HypA is a hydrogenase maturation factor, a protein that helps deliver nickel to hydrogenases. The target here comes from Coriobacteriia, and its sequence may represent just one domain.

Target sequence: MHEVGIVNGILDTVIRAARGAGASRAVLVTLRIGDMTEVVREALDFAWETFRDEDPFTRGCELAVEEVHPQSECLDCGEVFDHDRFHCRCPQCGGANVRLLHGRELDIASIEIETPDD

The binder is a nanobody of 122 residues. Numbering runs sequentially along each chain, with no antibody scheme.

Starting nanobody: QVQLQESGGGLVQAGGSLRLSCAVSGSTSGIITLDWYRQAPGKQRELVASLTSGGITNYADSVKGRFTITRDNAKNTVYLQMNSLKPEDTAVYYCHARVPYPYNPSIILRYWGQGTQVTVSS

Structure prediction before any mutation:
């Protein structure tokens, strides 16, 4: 399942990054996920709940998602515009010669960790 | 690093008031939120009040209208004014901060004080 691979990659990254900061555990991970990735939120949540508890460091860690709507630049006129997955014509000049600037994000926006006392 | 030290807890009769203080020291300029949690015996720790750096407050439903979180930036102190106290408010109250990690601001560190006991007698 596509979302299982995403979740396992994120959990590995979270463990490495947070341990480098001296964390005792991770409590909340916020992802930035663009609409053009076609990630299914319900499948992502299921995979997260399934795999987060395999490591004590991530056991019980919550998942939040920030949606990123598509944004493109028109290469003919320079207009930067928001759009949906299905409609990516420049609203200024009508051209289809566009470059996607945002909408394919799949990254970690933040990791909240518990800190140990000294 | 951020250090938090609570004070102002004690024994109070139902209907009374207390003001808790949390002295905040260390690297305080980056704090995202300052919060009060509480934990009654045998219960899970619960959020009571939260204050963002922008001044936005949030309260648990059980304390709305009775509790007020404020901050004195000159003293680096956050307060919880607790009015109309009830026996069910009896708990250890914890100061809490959410702070970005300076070397990787995507990592948010959570800091806790040692707690202060509030006991509300009937």
């Amino acid at each position: 399942m596509h979302e299982v691979g995403i979740v396992n990659g994120i959990l590995d990254t979270v463990i490495r990054a947070a341990r480098g900061a001296g964390a005792s555990r991770a409590v909340l991970v916020t992802l930035r996920i663009g609409d053009m990735t076609e990630v299914v939120r319900e499948a992502l949540d299921f995979a997260w709940e399934t795999f987060r508890d395999e490591d004590p460091f991530t056991r019980g860690c919550e998942l939040a998602v920030e949606e990123v709507h598509p944004q493109s630049e028109c290469l003919d006129c320079g207009e930067v515009f928001d759009h949906d997955r299905f409609h990516c014509r420049c609203p200024q000049c009508g051209g289809a010669n566009v470059r996607l600037l945002h909408g394919r994000e799949l990254d970690i926006a933040s990791i909240e960790i518990e800190t140990p006392d000294d | 690093q951020v250090q938090l030290q609570e004070s102002g807890g004690g024994l109070v009769q139902a209907g009374g008031s207390l003001r808790l203080s949390c002295a905040v020291s260390g690297s305080t300029s980056g704090i995202i939120t300052l919060d009060w949690y509480r934990q009654a015996p045998g219960k899970q720790r619960e959020l009571v009040a939260s204050l963002t750096s922008g001044g936005i407050t949030n309260y648990a439903d059980s304390v709305k209208g009775r509790f007020t979180i404020t901050r004195d930036n000159a003293k680096n102190t956050v307060y919880l004014q607790m009015n109309s106290l009830k026996p069910e408010d009896t708990a250890v109250y914890y100061c809490h901060a959410r702070v970005p990690y300076p070397y990787n601001p995507s990592i948010i560190l959570r800091y806790w004080g040692q707690g202060t006991q509030v006991t509300v007698s009937s």

The site on HypA combines a helical patch (A17, A18, G20 and A21) with strand residues V27 and I108 through E114, followed by T115 in a loop. At the start, nanobody residues 106 to 110, in the CDR3 loop, make backbone hydrogen bonds with target I111 and I113. Nanobody Y101 and I107 rest against the helix, R98 forms a salt bridge with target E112, and framework residue W112 hydrogen bonds to target E114.

Every structure and binding verdict here comes from computation, not experiment. Each design edits the nanobody and is compared with the parent sequence, the best one so far.

## Design 1: positions 106 and 110

What happens when S106->L and R110->Y are made together in CDR3?

Prediction: The design ranks higher. Leucine keeps the serine's backbone hydrogen bond to target I111 and adds nonpolar contact with target A109. Tyrosine, like arginine, lies against target V27 and E114 and bonds to the I113 backbone, but it also rests on target E112 and hydrogen bonds to it. Either gain could explain the result. Both edits enter the parent sequence.

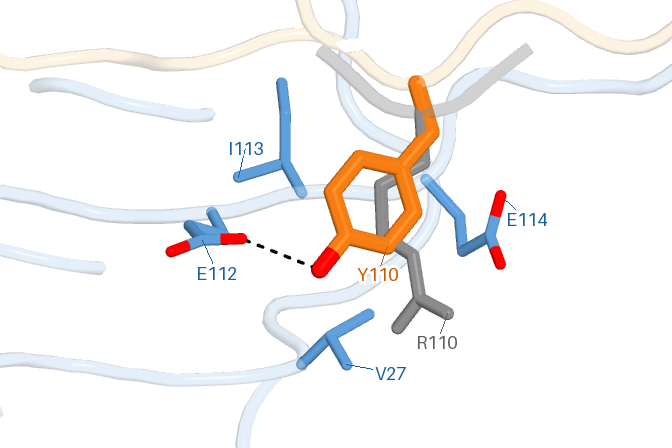
R110->Y beside target V27, E112, I113 and E114, with the old side chain gray, the new one orange and target residues blue. Dashes in these pictures mark polar contacts in a single prediction; the discussion ignores those that don't recur across predictions.

## Design 2: position 101

How does Y101->F, which removes only a hydroxyl group, affect the design?

Prediction: It ranks far lower. In the parent sequence, Y101 touches target A21 and hydrogen bonds to the backbone of target G20. Phenylalanine keeps the A21 contact but cannot make that bond, suggesting that the hydroxyl helps locate CDR3 against the helix. Tyrosine stays.

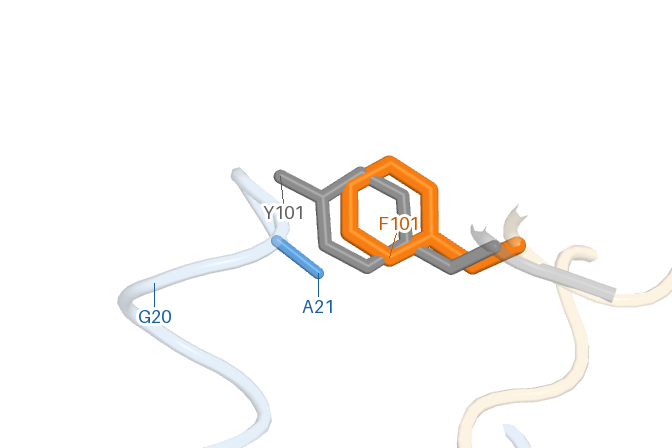
Y101->F near target G20 and A21.

## Design 3: position 105

What does P105->S do, replacing a rigid proline with a small polar residue?

Prediction: The ranking is essentially unchanged. Neither residue makes lasting contact with HypA. The hydrogen bond from nanobody W112 to target E114 disappears, so that bond seems dispensable here. The parent sequence keeps proline.

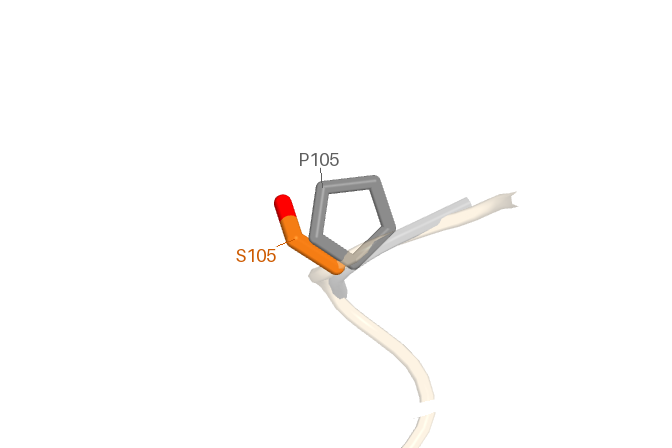
P105->S, with no target residue near enough to be drawn.

## Design 4: position 106

Does the branching of a side chain matter, as in L106->I?

Prediction: The design ranks about level with the parent sequence. Isoleucine preserves the contact with target A109 and the backbone bond to target I111, and also reaches target I108 and S110. Either hydrophobic shape seems to fit, and touching more residues brings no evident advantage. Leucine remains.

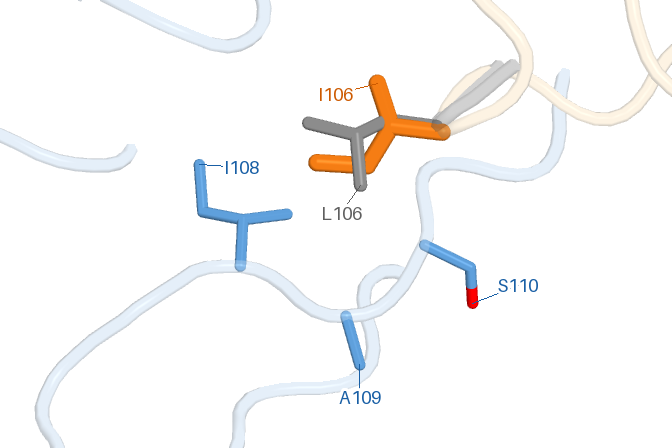
L106->I beside target I108, A109 and S110.

## Design 5: positions 107 and 110

What follows from trimming two side chains with I107->A and Y110->F?

Prediction: The design ranks far lower, and the nanobody cannot be placed reliably on HypA. In the parent sequence, I107 nestles between the target's helix (A17, A21) and strand (I111, I113). Alanine would fill little of that hydrophobic space, while phenylalanine could not hydrogen bond to target E112. The two effects cannot be separated, and neither edit is kept.

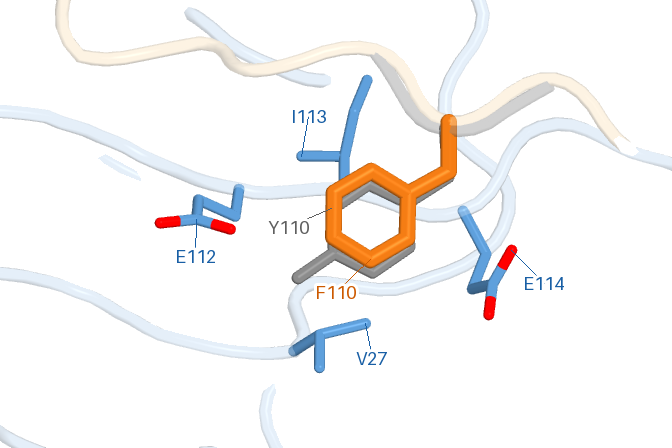
Y110->F, with the variant overlaid on the earlier pose, near target V27, E112, I113 and E114.

## Design 6: positions 106 and 110

How does the nanobody fare with L106->G and Y110->R?

Prediction: It is predicted to bind worse. Glycine retains the backbone bond to target I111 but has no side chain to cover target A109. Arginine still touches target V27 and bonds to the I113 backbone, and it forms a salt bridge with target E112, but the E114 contact is gone. The new charge pair apparently does not offset the combined losses. Both edits are dropped.

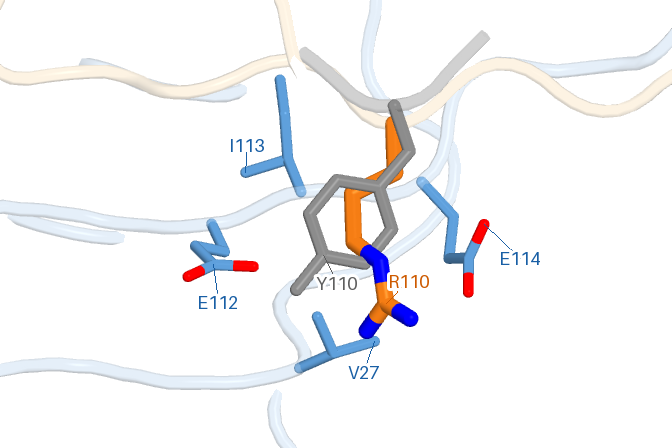
Y110->R beside target V27, E112, I113 and E114.

## Design 7: positions 101 and 110

What if two tyrosines change at once, through Y101->V and Y110->H?

Prediction: The pair is predicted to diminish binding. Valine loses the tyrosine's hold on target G20 and A21. Histidine keeps the interactions with target E112 and the I113 backbone, but its smaller ring misses target V27 and E114. Lost reach at either position could be responsible. The contacts do not explain why the drop is milder than with Y101->F alone. Both tyrosines stay.

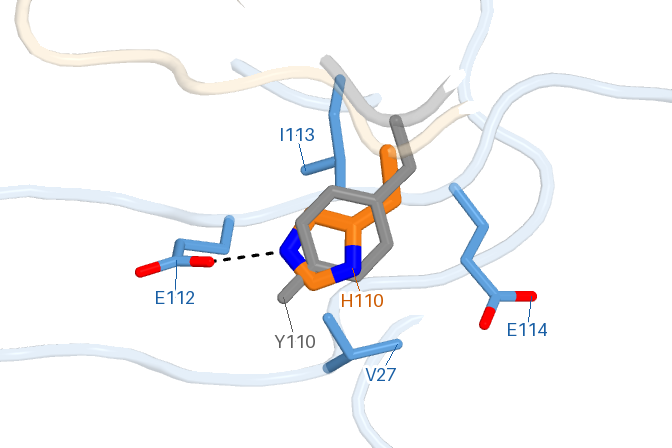
Y110->H near target V27, E112, I113 and E114.

## Design 8: positions 106 and 110

What do the small polar side chains of L106->S and Y110->T bring?

Prediction: The design ranks lower. The nanobody adopts a different pose, in which serine only grazes target R32, I108 and A109 and loses the backbone bond to I111. Threonine makes backbone bonds with target I111 and I113 but none of tyrosine's side-chain contacts. The larger side chains may help set the loop's alignment along the strand, and they are retained.

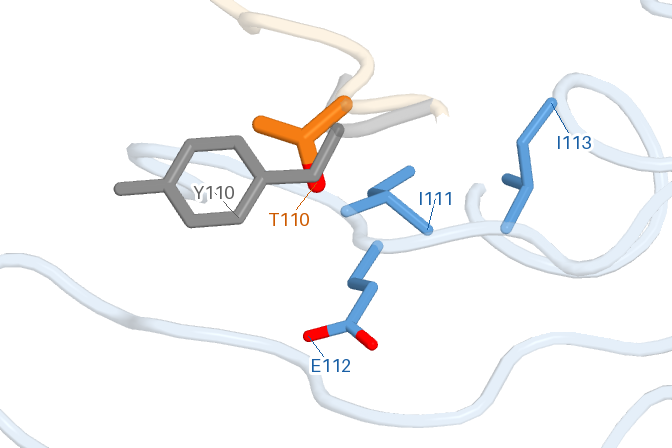
Y110->T, with the old binder overlaid on the new pose, beside target I111, E112 and I113.

## Design 9: position 110

How does Y110->K, a positive charge near two target glutamates, compare?

Prediction: This edit is predicted to diminish binding. Lysine forms a salt bridge with target E112 but gives up the contacts with target V27 and E114 and the backbone bond to I113. Nanobody W112 also loses its bond to target E114. This single edit suggests that a broad ring suits the surface better than a flexible charged chain. Tyrosine remains.

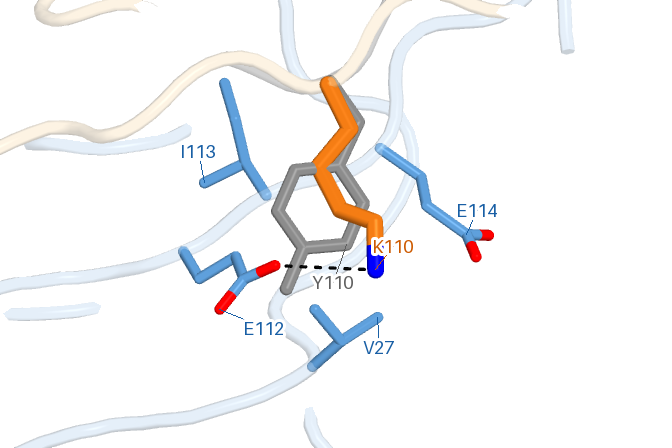
Y110->K beside target V27, E112, I113 and E114.

## Design 10: positions 106 and 108

What is the effect of combining L106->G with I108->T?

Prediction: The design ranks far lower, with no dependable placement on the target. In the parent sequence, nanobody I108 lies against target S110 and E112 and makes backbone bonds to target I111 and I113. Threonine is smaller and more polar, while glycine removes the side chain covering target A109 and may loosen the loop. This design cannot apportion the loss, and both edits are discarded.

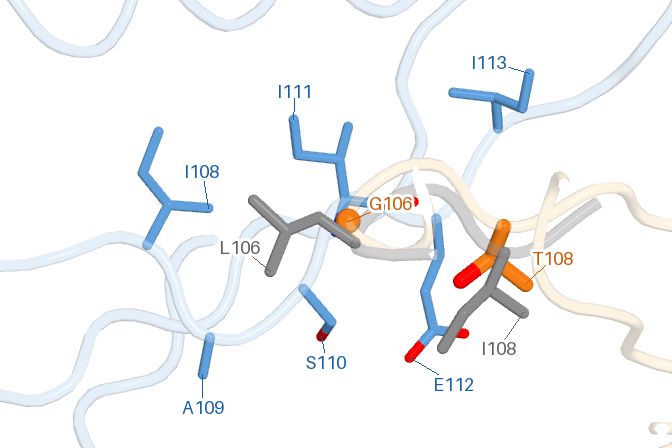
I108->T and L106->G, with the variant overlaid on the earlier pose, along target I108 through I113.

## Design 11: positions 109 and 110

How do two methionines, L109->M and Y110->M, suit the strand?

Prediction: The nanobody is predicted to bind worse. M109 touches target I113 as leucine does. M110 merely brushes target E112, I113 and D118, losing tyrosine's hydrogen bonds and its contacts with V27 and E114. Nanobody W112 also releases target E114. Position 110 is the likelier cause, though the edits are not tested apart. Neither is kept.

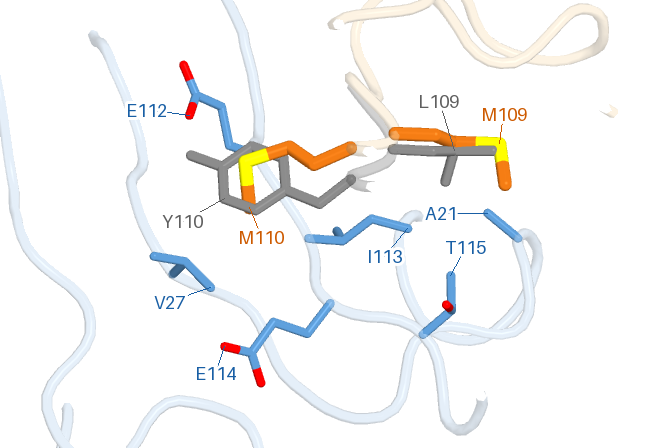
Y110->M and L109->M near target A21, V27 and E112 through T115.

## Design 12: positions 107 and 108

What comes of changing neighboring isoleucines with I107->L and I108->T?

Prediction: The design ranks far lower, and its position on HypA is uncertain. Leucine's different branching might fit poorly among target A17, A21, I111 and I113. However, I108->T also appears in design 10, which has a similar outcome, so leucine cannot be singled out. The parent sequence is unchanged.

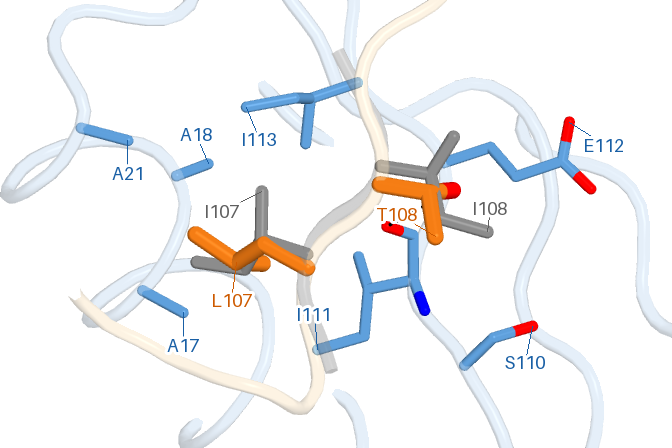
I107->L and I108->T near target A17, A18, A21 and S110 through I113.

## Design 13: position 109

What does moving a side-chain branch with L109->I do?

Prediction: It is predicted to boost binding. Both residues rest against target I113, so the contacts do not explain the gain. Isoleucine branches next to the backbone and tends to favor extended strands, which may steady this stretch of CDR3. The edit joins the parent sequence.

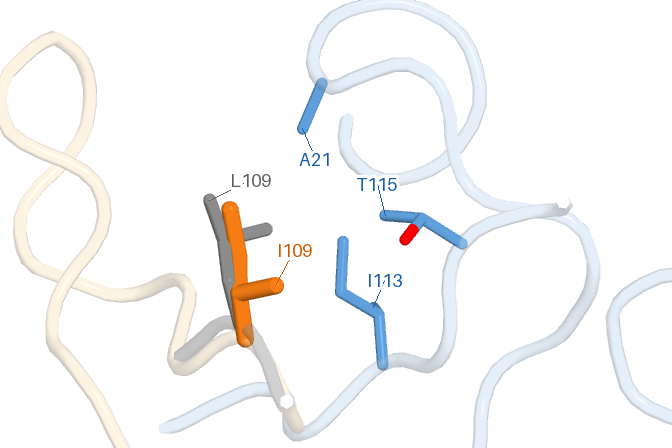
L109->I near target A21, I113 and T115.

## Design 14: positions 98 and 108

How does the interface respond to R98->L and I108->L?

Prediction: The design ranks far lower. The nanobody sits in a different pose, with L98 touching target A17 in place of arginine's salt bridge to target E112. L108 keeps the backbone bond to target I111, loses the one to I113, and rests on I113 instead of E112. Either the missing charge or the altered branching could drive the rearrangement. Neither edit is carried forward.

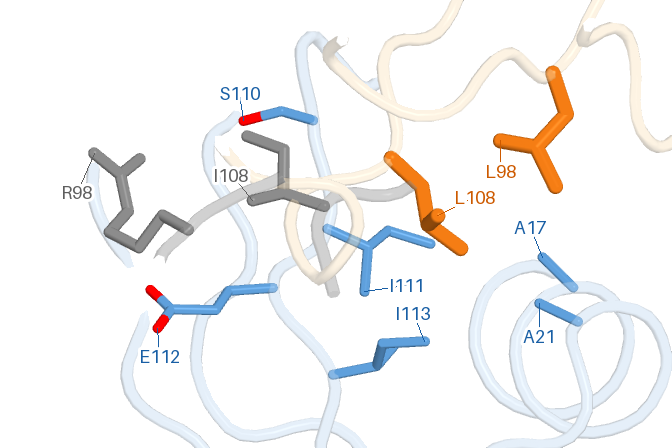
I108->L and R98->L near target A17, A21 and S110 through I113.

## Design 15: position 98

What happens with R98->H alone?

Prediction: The nanobody is predicted to bind far worse. Histidine, shorter and mostly uncharged, scarcely reaches target E112, and the salt bridge is lost. The pose shifts, separating nanobody L106 from target A109 and breaking the bond from nanobody W112 to target E114. Arginine's reach and charge appear to anchor the loop, so it stays.

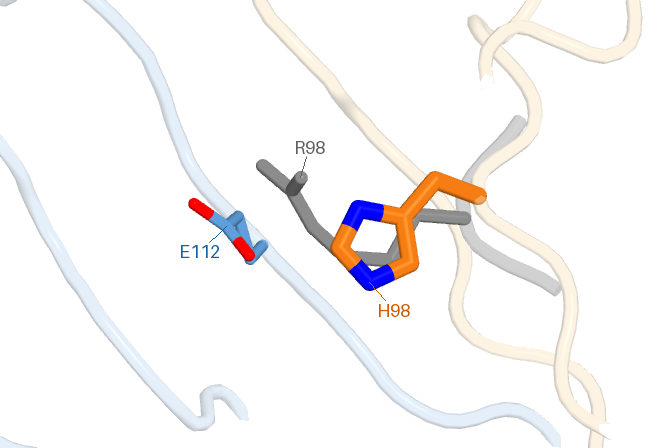
R98->H beside target E112.

## Design 16: position 108

What does I108->T do on its own?

Prediction: The design ranks far lower. Threonine keeps the backbone bonds to target I111 and I113 and still touches target E112, so the contacts leave the drop unexplained. Isoleucine's greater nonpolar bulk may shield those bonds or support the loop. This edit could also account for much of the loss in designs 10 and 12, although they use an earlier parent sequence. Isoleucine remains.

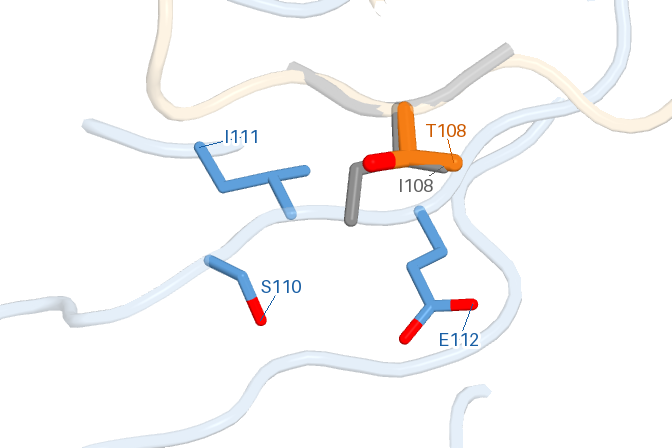
I108->T beside target S110, I111 and E112.

## What HypA asks of a binder

The best overall is design 13, carrying S106->L, L109->I and R110->Y. It ranks far higher than the starting nanobody, and its interface is modelled with confidence.

Final sequence: QVQLQESGGGLVQAGGSLRLSCAVSGSTSGIITLDWYRQAPGKQRELVASLTSGGITNYADSVKGRFTITRDNAKNTVYLQMNSLKPEDTAVYYCHARVPYPYNPLIIIYYWGQGTQVTVSS

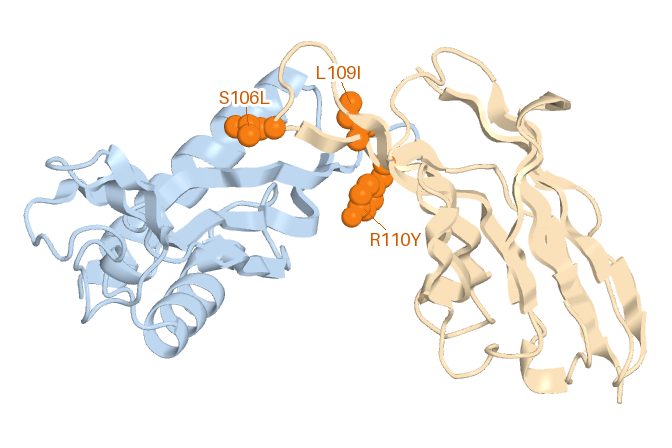
The final complex, with HypA pale blue, the nanobody pale orange and the side chains that differ from the start as orange spheres.

The predictions favor a CDR3 whose backbone pairs with target I111 and I113, supported by hydrophobic side chains. Nanobody position 106 takes leucine or isoleucine against target A109, and positions 108 and 109 do best with isoleucine. Nanobody I107 fills the space between helix and strand, though it is never edited alone.

Around this core, the predictions favor arginine at nanobody position 98 to pair with target E112, and tyrosine at 110 to span target V27, E112 and E114. They also favor tyrosine at 101 against target A21, although its bond to G20 is not a steady feature of the final model. Position 105 tolerates serine.

By the same predictions, the edits to avoid are those that remove the charge at 98 or the hydroxyl at 101, put threonine at 108, or trade the ring at 110 for lysine.